Engineer: This site mixes hydrophobic side chains with charged groups and exposed backbone, so a binder has to cover greasy surface without stranding polar atoms. The target is large ribosomal subunit protein uL23, and the binder is a nanobody.

Target sequence: MDIHRVLVKPTITEKSTLLQESGKYTFQIALGANKVEVKQAVETNFGVTVLDVNITKLRGKKKRYGPRIKQRPDIKKAVVTLQQGDRINLVEGL

Starting nanobody: QVQLVESGGGLVQPGGSLRLSCAASGFTFEDSPMTWVRQAPGKGPEWIAVINRKRSVLRTDSTKGRFTISRDNAKNTLYLQMTSLKPEDTALYYCAKKSPFEYGFDYRGPGTQVTVSS

Predicted starting complex, target first:
């Protein structure tokens, strides 16, 4: 997979923000991405060392819109653990 | 304004070598990962190599280690050293400043043509 298509966007929630204090960063990733590709993408794009990657797939929930039921798309997330002293500034481009 | 301008392309015989340059301006070059991409006629773009701010490198397998990416942060210049060139390497080569995220904005230069022929 093209390294530039592995990371979709950062996941910023109260939980993910608290994890950053422990050197853990959360990203939405491509559905086809694996741990090796995520580690490579994070290390290459941000100049950091990744110690661990934990991937979770979140199934899209069905939602009712009047007489119709639609399923939200599946989402894959990765929590990456960085080497002590490494940080990613997810809001610097704002 | 981000600007990328490639140079160093040309006609070269099989087995030859060529060094491409990419002059960058309009952003903090030393903080940005930089990418070389090639596009052969009738094909989609193919990324070749990426070098990050710490000079760590990731390369595509298709070039089998014949191409070396490097950077000179003092000159705001990205390089691609190509060796053992083959006719299949004929393509437009361009440098890119790519977003770390799929939905982000990408910037590229107009490219420099490399033609490998007898």
């Amino acid at each position: 997979m093209d390294i530039h298509r592995v990371l979709v966007k950062p996941t910023i929630t109260e939980k993910s923000t608290l994890l950053q204090e422990s050197g853990k960063y959360t990203f939405q990733i491509a559905l086809g991405a694996n741990k090796v590709e995520v580690k490579q993408a994070v290390e290459t794009n941000f100049g950091v060392t990744v110690l661990d990657v934990n991937i979770t797939k979140l199934r899209g929930k069905k939602k009712r819109y009047g007489p119709r039921i639609k399923q939200r798309p599946d989402i894959k997330k990765a929590v990456v653990t960085l080497q002590q002293g490494d940080r990613i500034n997810l809001v610097e481009g704002l | 304004q981000v600007q990328l301008v490639e140079s160093g392309g040309g006609l070269v015989q099989p087995g030859g070598s060529l060094r491409l340059s990419c002059a960058a301006s309009g952003f903090t070059f030393e903080d940005s990962p930089m990418t070389w991409v090639r596009q052969a006629p009738g094909k989609g773009p193919e990324w070749i190599a990426v070098i990050n701010r710490k000079r760590s490198v990731l390369r595509t397998d298709s070039t089998k280690g014949r191409f070396t990416i490097s950077r000179d942060n003092a000159k705001n210049t990205l390089y691609l050293q190509m060796t053992s060139l083959k006719p299949e390497d004929t393509a437009l080569y361009y440098c890119a400043k790519k977003s770390p995220f799929e939905y982000g904005f990408d910037y590229r230069g107009p490219g420099t043509q490399v033609t490998v022929s007898s």

Analyst: All structures and binding effects discussed here are computed, and none is measured. Numbering runs sequentially along each chain and follows no antibody scheme.

Engineer: What does Phe101 to Val do in the binder's CDR3?

Analyst: Phe101 lies against target Leu7, Val8, Lys9, Pro10, Phe27 and Phe46. The substitution is predicted to impair binding, so the starting design remains our reference, the best so far. The mutant has no reliable pose, probably because valine cannot span this broad, mostly hydrophobic patch.

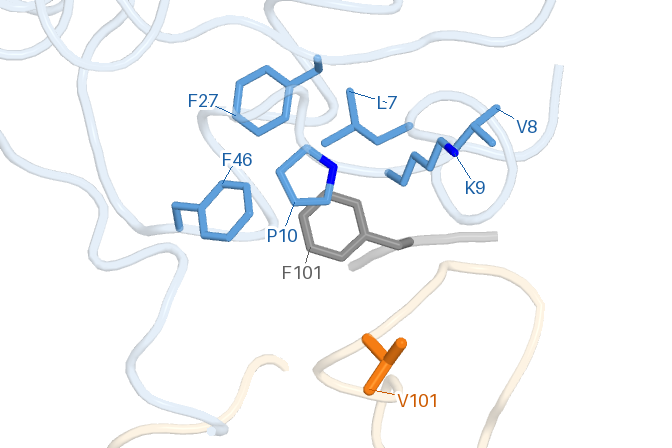
Phe101 (gray) to Val (orange), overlaid on the reference pose, with target Leu7, Val8, Lys9, Pro10, Phe27 and Phe46 in blue. The close-ups each come from a single predicted structure, whose polar contacts are dashed; the text goes by what most predictions agree on, which may be fewer bonds.

Engineer: And Arg53 to Met, in CDR2?

Analyst: Arg53 only grazes target Phe46 and Gly47. The predicted gain is large, and this mutant becomes the reference. Met53 packs against both residues, and binder Asn52 adds a hydrogen bond to the target's Thr44 backbone, although binder Lys54 loses its salt bridge to target Asp86. A flexible, uncharged chain plausibly settles here more easily than a strongly hydrated guanidinium group.

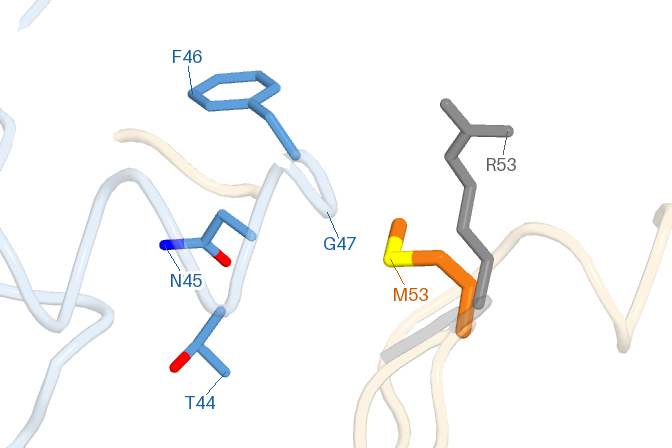
Arg53 to Met, with target Thr44, Asn45, Phe46 and Gly47.

Engineer: What about its neighbour, Asn52 to Pro?

Analyst: Asn52 rests on target Thr44 and hydrogen-bonds to the backbone of Glu43 and Thr44. The modelled interaction gets much weaker, and no dependable pose emerges. Proline cannot donate those hydrogen bonds and may also distort CDR2.

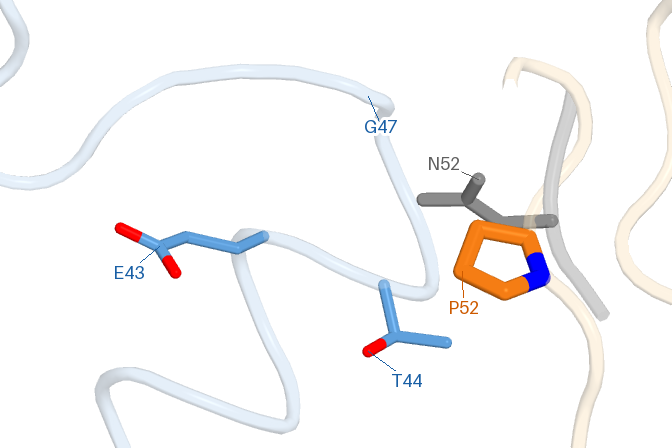
Asn52 to Pro, overlaid on the reference pose, with target Glu43, Thr44 and Gly47.

Engineer: How does Met53 to Glu fare?

Analyst: Met53 covers target Phe46 and Gly47. Glutamate is predicted to be strongly deleterious, leaving the binder's placement uncertain. The likely cost is stripping water from a carboxylate beside an aromatic ring.

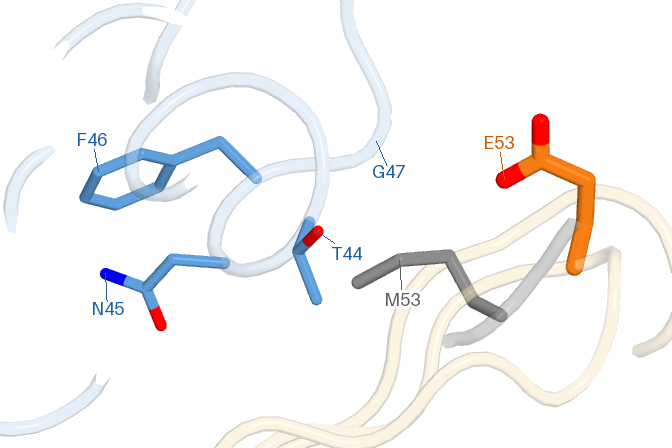
Met53 to Glu, with target Thr44, Asn45, Phe46 and Gly47.

Engineer: Suppose Thr35 to Val, in CDR1, comes with Asn52 to Arg.

Analyst: Thr35 touches target His4, while Asn52 bonds to the target backbone at Glu43 and Thr44. Together they give a large predicted loss, with no trustworthy pose. Valine removes a hydroxyl and arginine may be too long for the backbone site, but their effects cannot be separated.

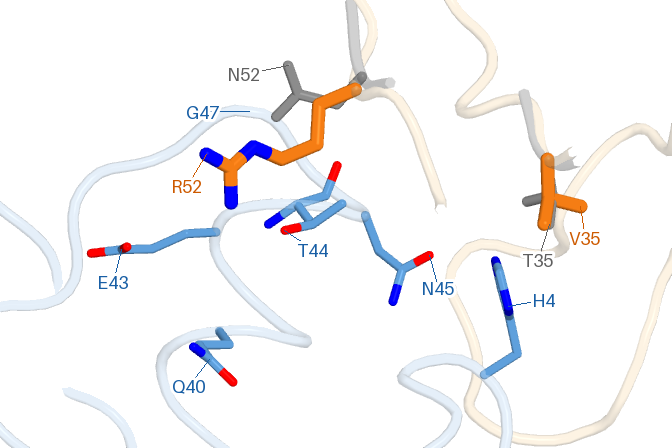
Thr35 to Val and Asn52 to Arg, overlaid on the reference pose, near target His4, Glu43 and Thr44.

Engineer: And Thr35 to Leu with Leu58 to Phe?

Analyst: Thr35 meets target His4, and Leu58, in CDR2, sits against target Ile3 and Gln40. This pair is predicted to impair binding severely. The mutant cannot be placed with confidence. Both side chains grow, so either could crowd the interface.

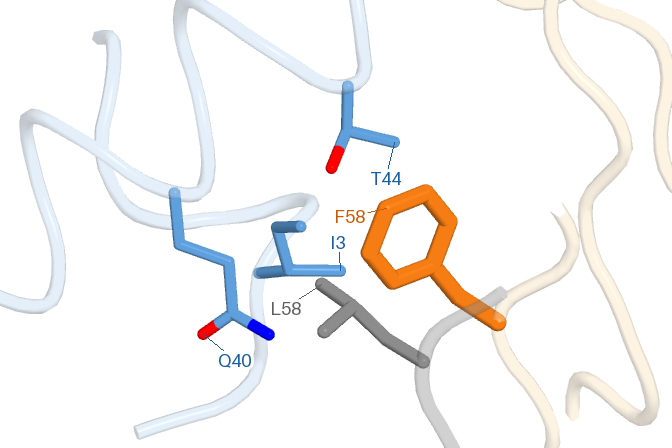
Leu58 to Phe, with target Ile3, Gln40 and Thr44.

Engineer: What happens with Lys98 to Gln, in CDR3?

Analyst: Lys98 leans on target His4. The modelled interaction becomes far weaker, and there is no reliable pose to inspect. Lysine's reach or its positive charge may matter, though the packing contact does not reveal which.

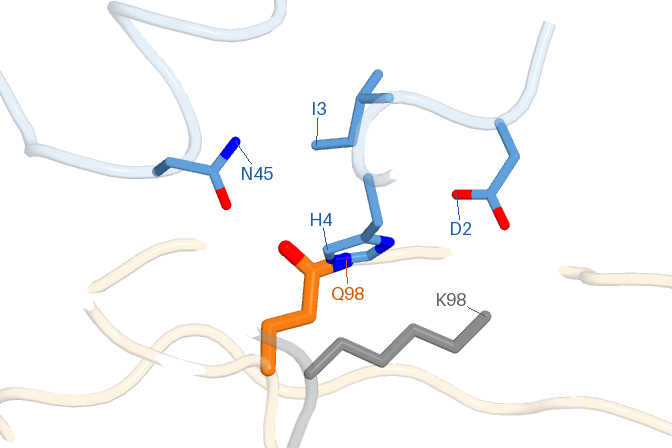
Lys98 to Gln, overlaid on the reference pose, with target Asp2, Ile3, His4 and Asn45.

Engineer: How about Leu58 to Tyr together with Tyr103 to Asp?

Analyst: Leu58 contacts target Ile3 and Gln40, and Tyr103, in CDR3, contacts target Lys9. The pair is predicted to be neutral and is not carried forward. Tyr58 keeps the old contacts and adds packing and a hydrogen bond to target Thr44, while binder framework residue Trp47 reaches target His4. Asp103 only skims target Val8 and Lys9, so a gain and a loss may cancel.

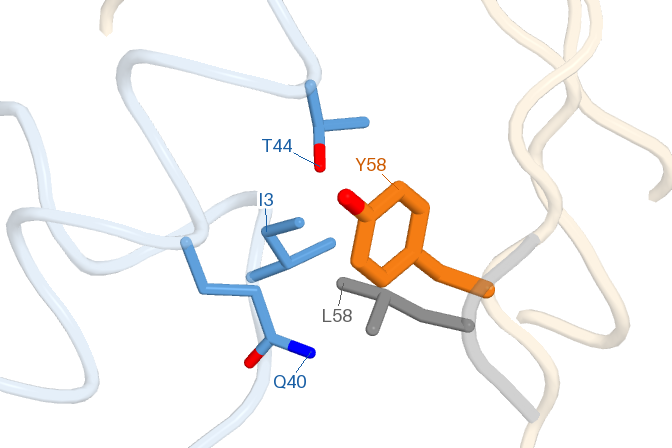
Leu58 to Tyr, with target Ile3, Gln40 and Thr44.

Engineer: And Lys98 to Tyr?

Analyst: This again replaces the lysine lying against target His4. A large loss is predicted, with no settled pose. Since neither an amide nor an aromatic ring stands in for lysine, the position seems to suit a long, flexible, positive side chain.

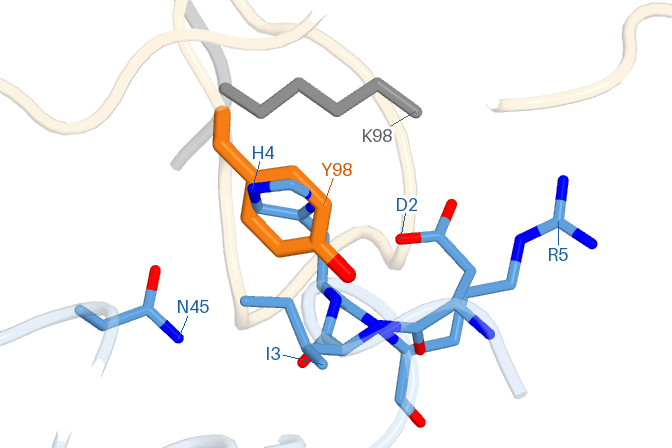
Lys98 to Tyr, overlaid on the reference pose, near target Asp2, His4 and Arg5.

Engineer: What does Met53 to Leu do?

Analyst: Met53 packs against target Phe46 and Gly47. Conservative as it looks, leucine is predicted to be strongly deleterious, and the pose becomes uncertain. Hydrophobicity alone is apparently insufficient: methionine's unbranched chain may fit where a branched one cannot.

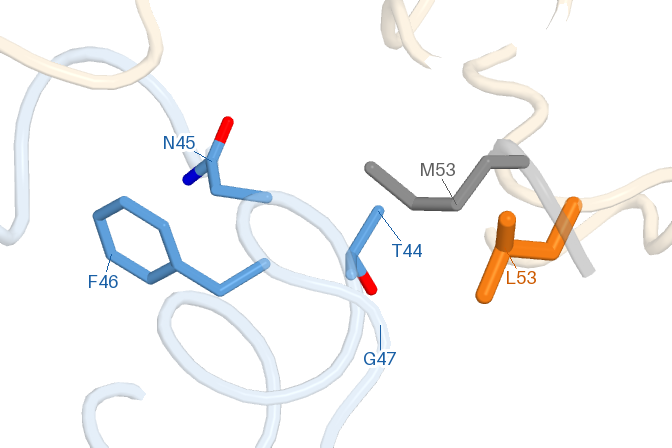
Met53 to Leu, overlaid on the reference pose, near target Phe46 and Gly47.

Engineer: What about Glu102 to Leu, in CDR3?

Analyst: Glu102 makes backbone-to-backbone hydrogen bonds with target Leu7 and Val8. Leucine is predicted to improve binding and joins Met53 in the reference. Only the bond to Leu7 persists, but binder Trp47 now touches target His4, and binder Leu58 touches target Thr44. Removing a charge beside hydrophobic residues may help the binder seat itself, though the local contacts do not explain the gain.

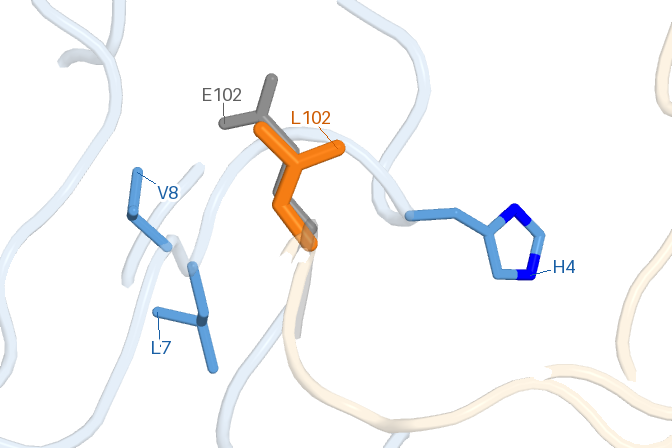
Glu102 to Leu, with target His4, Leu7 and Val8.

Engineer: Take Asn52 to Gln with Pro100 to Phe.

Analyst: Asn52 holds the target backbone at Glu43 and Thr44, and Pro100, in CDR3, rests on target Asn45 and Phe46. The modelled interaction weakens sharply, without a credible pose. The longer amide could overshoot its partners, or the phenyl ring could clash, and neither can be singled out.

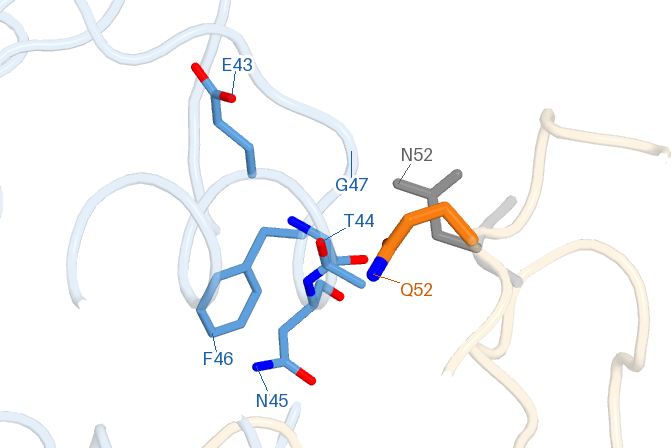
Asn52 to Gln, overlaid on the reference pose, with target Glu43 through Gly47.

Engineer: And Pro100 to Ser on its own?

Analyst: Pro100 presses its ring against target Asn45 and Phe46. Serine brings a large predicted loss and no well-defined pose. Proline probably supplies both compact nonpolar packing and a restraint on the shape of CDR3.

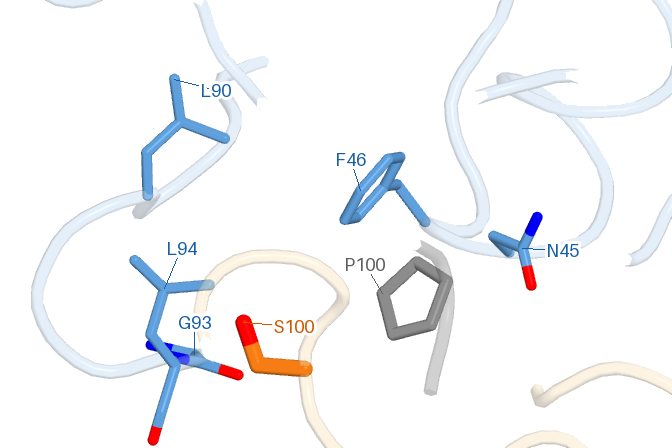
Pro100 to Ser, overlaid on the reference pose, near target Asn45, Phe46 and Leu90.

Engineer: What comes of Thr35 to Asp with Tyr103 to Thr?

Analyst: In the current reference, Thr35 hydrogen-bonds to target His4 and Tyr103 lies against target Val8. The pair is predicted to be beneficial, and both enter the reference. Asp35 keeps the His4 bond. Thr103 touches Val8 and bonds to its backbone through both main chain and side chain. Binder Leu102 also gains packing on Val8, while binder Trp47 loses contact with target Asp2. Closer pairing with the target strand is a plausible reason, but neither substitution can take the credit alone.

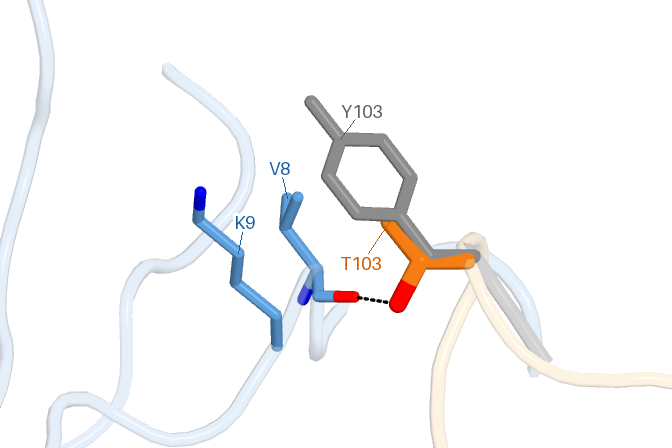
Tyr103 to Thr, with target Val8 and Lys9.

Engineer: How does Val50 to Asn, in CDR2, compare?

Analyst: Val50 sits against target Thr44. The result is a predicted loss. Asn50 makes only glancing contact with target His4 and Thr44, suggesting that a polar amide replaces valine's snug nonpolar packing poorly.

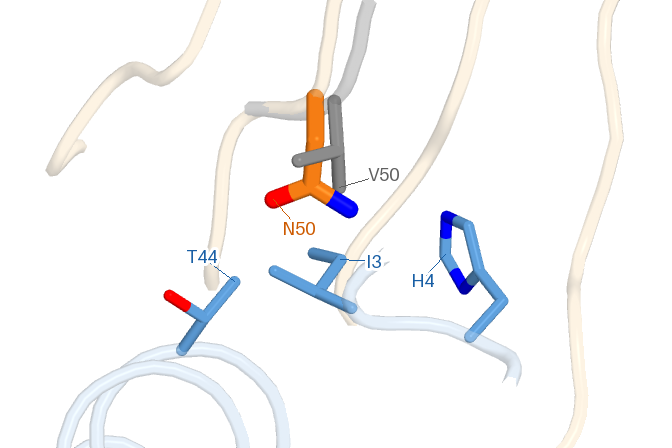
Val50 to Asn, with target Ile3, His4 and Thr44.

Engineer: And Ser99 to Gly, in CDR3?

Analyst: Ser99 has no persistent contact with the target. Glycine is nevertheless predicted to impair binding greatly, and the pose is unresolved. Contacts do not explain this, but added flexibility might disorder the loop that presents binder Pro100 and Phe101.

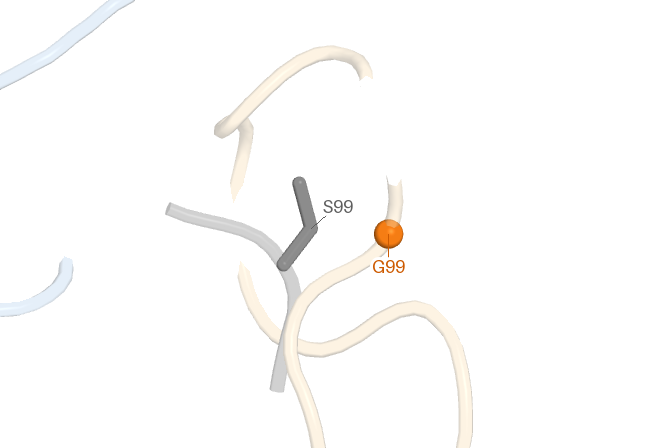
Ser99 to Gly, with no target residue close enough to be drawn.

Engineer: What does Val50 to Glu give?

Analyst: Val50, again, packs against target Thr44. The modelled interaction gets much weaker. Glu50 scarcely reaches target His4 and Thr44. Binder Asp35 loses its bond to His4, and binder Asn52 loses its bonds to the target's Glu43 and Thr44 backbone, although binder Thr28 gains one to target Glu92. A charge at this spot seems to unsettle the surrounding polar contacts.

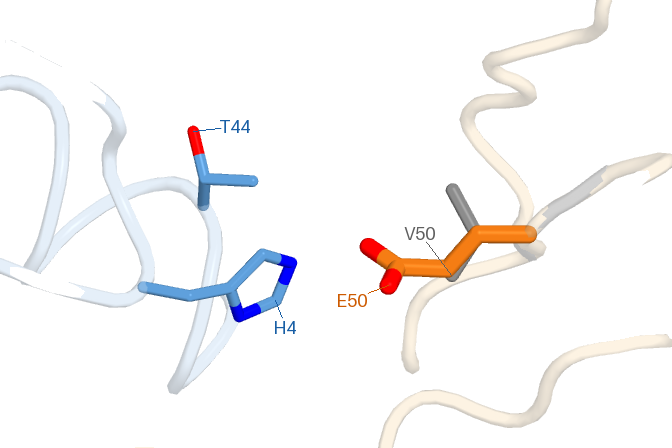
Val50 to Glu, with the reference binder overlaid on the new pose, beside target His4 and Thr44.

Engineer: And Ser56 to Lys, in CDR2?

Analyst: Ser56 makes no lasting target contact. Lysine is predicted to be neutral, so the reference keeps serine. Lys56 forms a salt bridge with target Glu43, but the costs of desolvating the charges and ordering a long side chain may offset it.

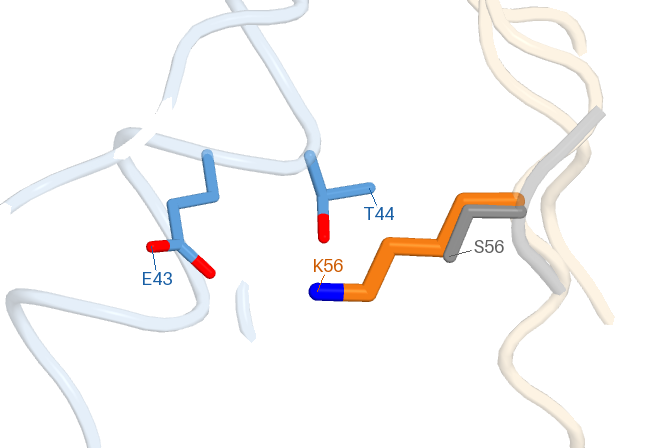
Ser56 to Lys, with target Glu43 and Thr44.

Engineer: Which design ranks highest overall?

Analyst: The one carrying Arg53 to Met, Glu102 to Leu, Thr35 to Asp and Tyr103 to Thr. It shows a large predicted gain over the start, and its interface is modelled with confidence.

Final sequence: QVQLVESGGGLVQPGGSLRLSCAASGFTFEDSPMDWVRQAPGKGPEWIAVINMKRSVLRTDSTKGRFTISRDNAKNTLYLQMTSLKPEDTALYYCAKKSPFLTGFDYRGPGTQVTVSS

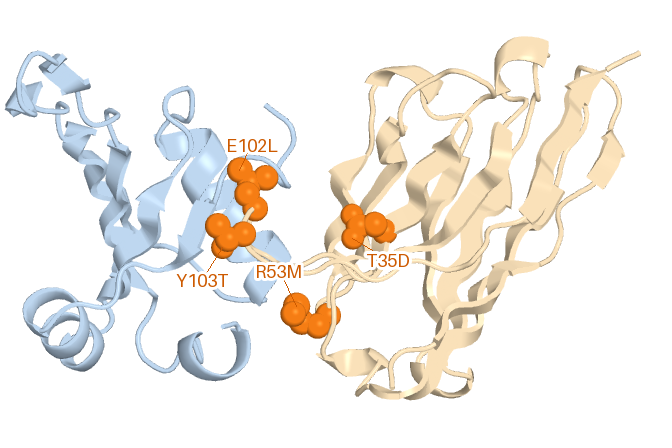
The whole final complex, with the target pale blue, the binder pale orange and side chains that differ from the start as orange spheres.

Engineer: So what does this target want from a binder?

Analyst: Around the target's Glu43 to Gly47 stretch, the predictions favor a CDR2 with a compact nonpolar Val50, an Asn52 whose short amide bonds to backbone, and an unbranched, uncharged Met53. In CDR3 they favor Lys98 against target His4, Ser99 and Pro100 probably for loop shape, and Phe101 across the hydrophobic patch. Binder Leu102 and Thr103 pair with the target backbone at Leu7 and Val8, though Thr103 is supported only together with Asp35, which bonds to target His4.

The predictions disfavor polar or acidic replacements at binder position 50, charge or branching at 53, proline at 52, glutamine or tyrosine at 98, a looser backbone at 99 or 100, and a small side chain at 101. An added salt bridge from position 56 brings no predicted benefit, so close fit and satisfied backbone hydrogen bonds appear to be the better guide at this site.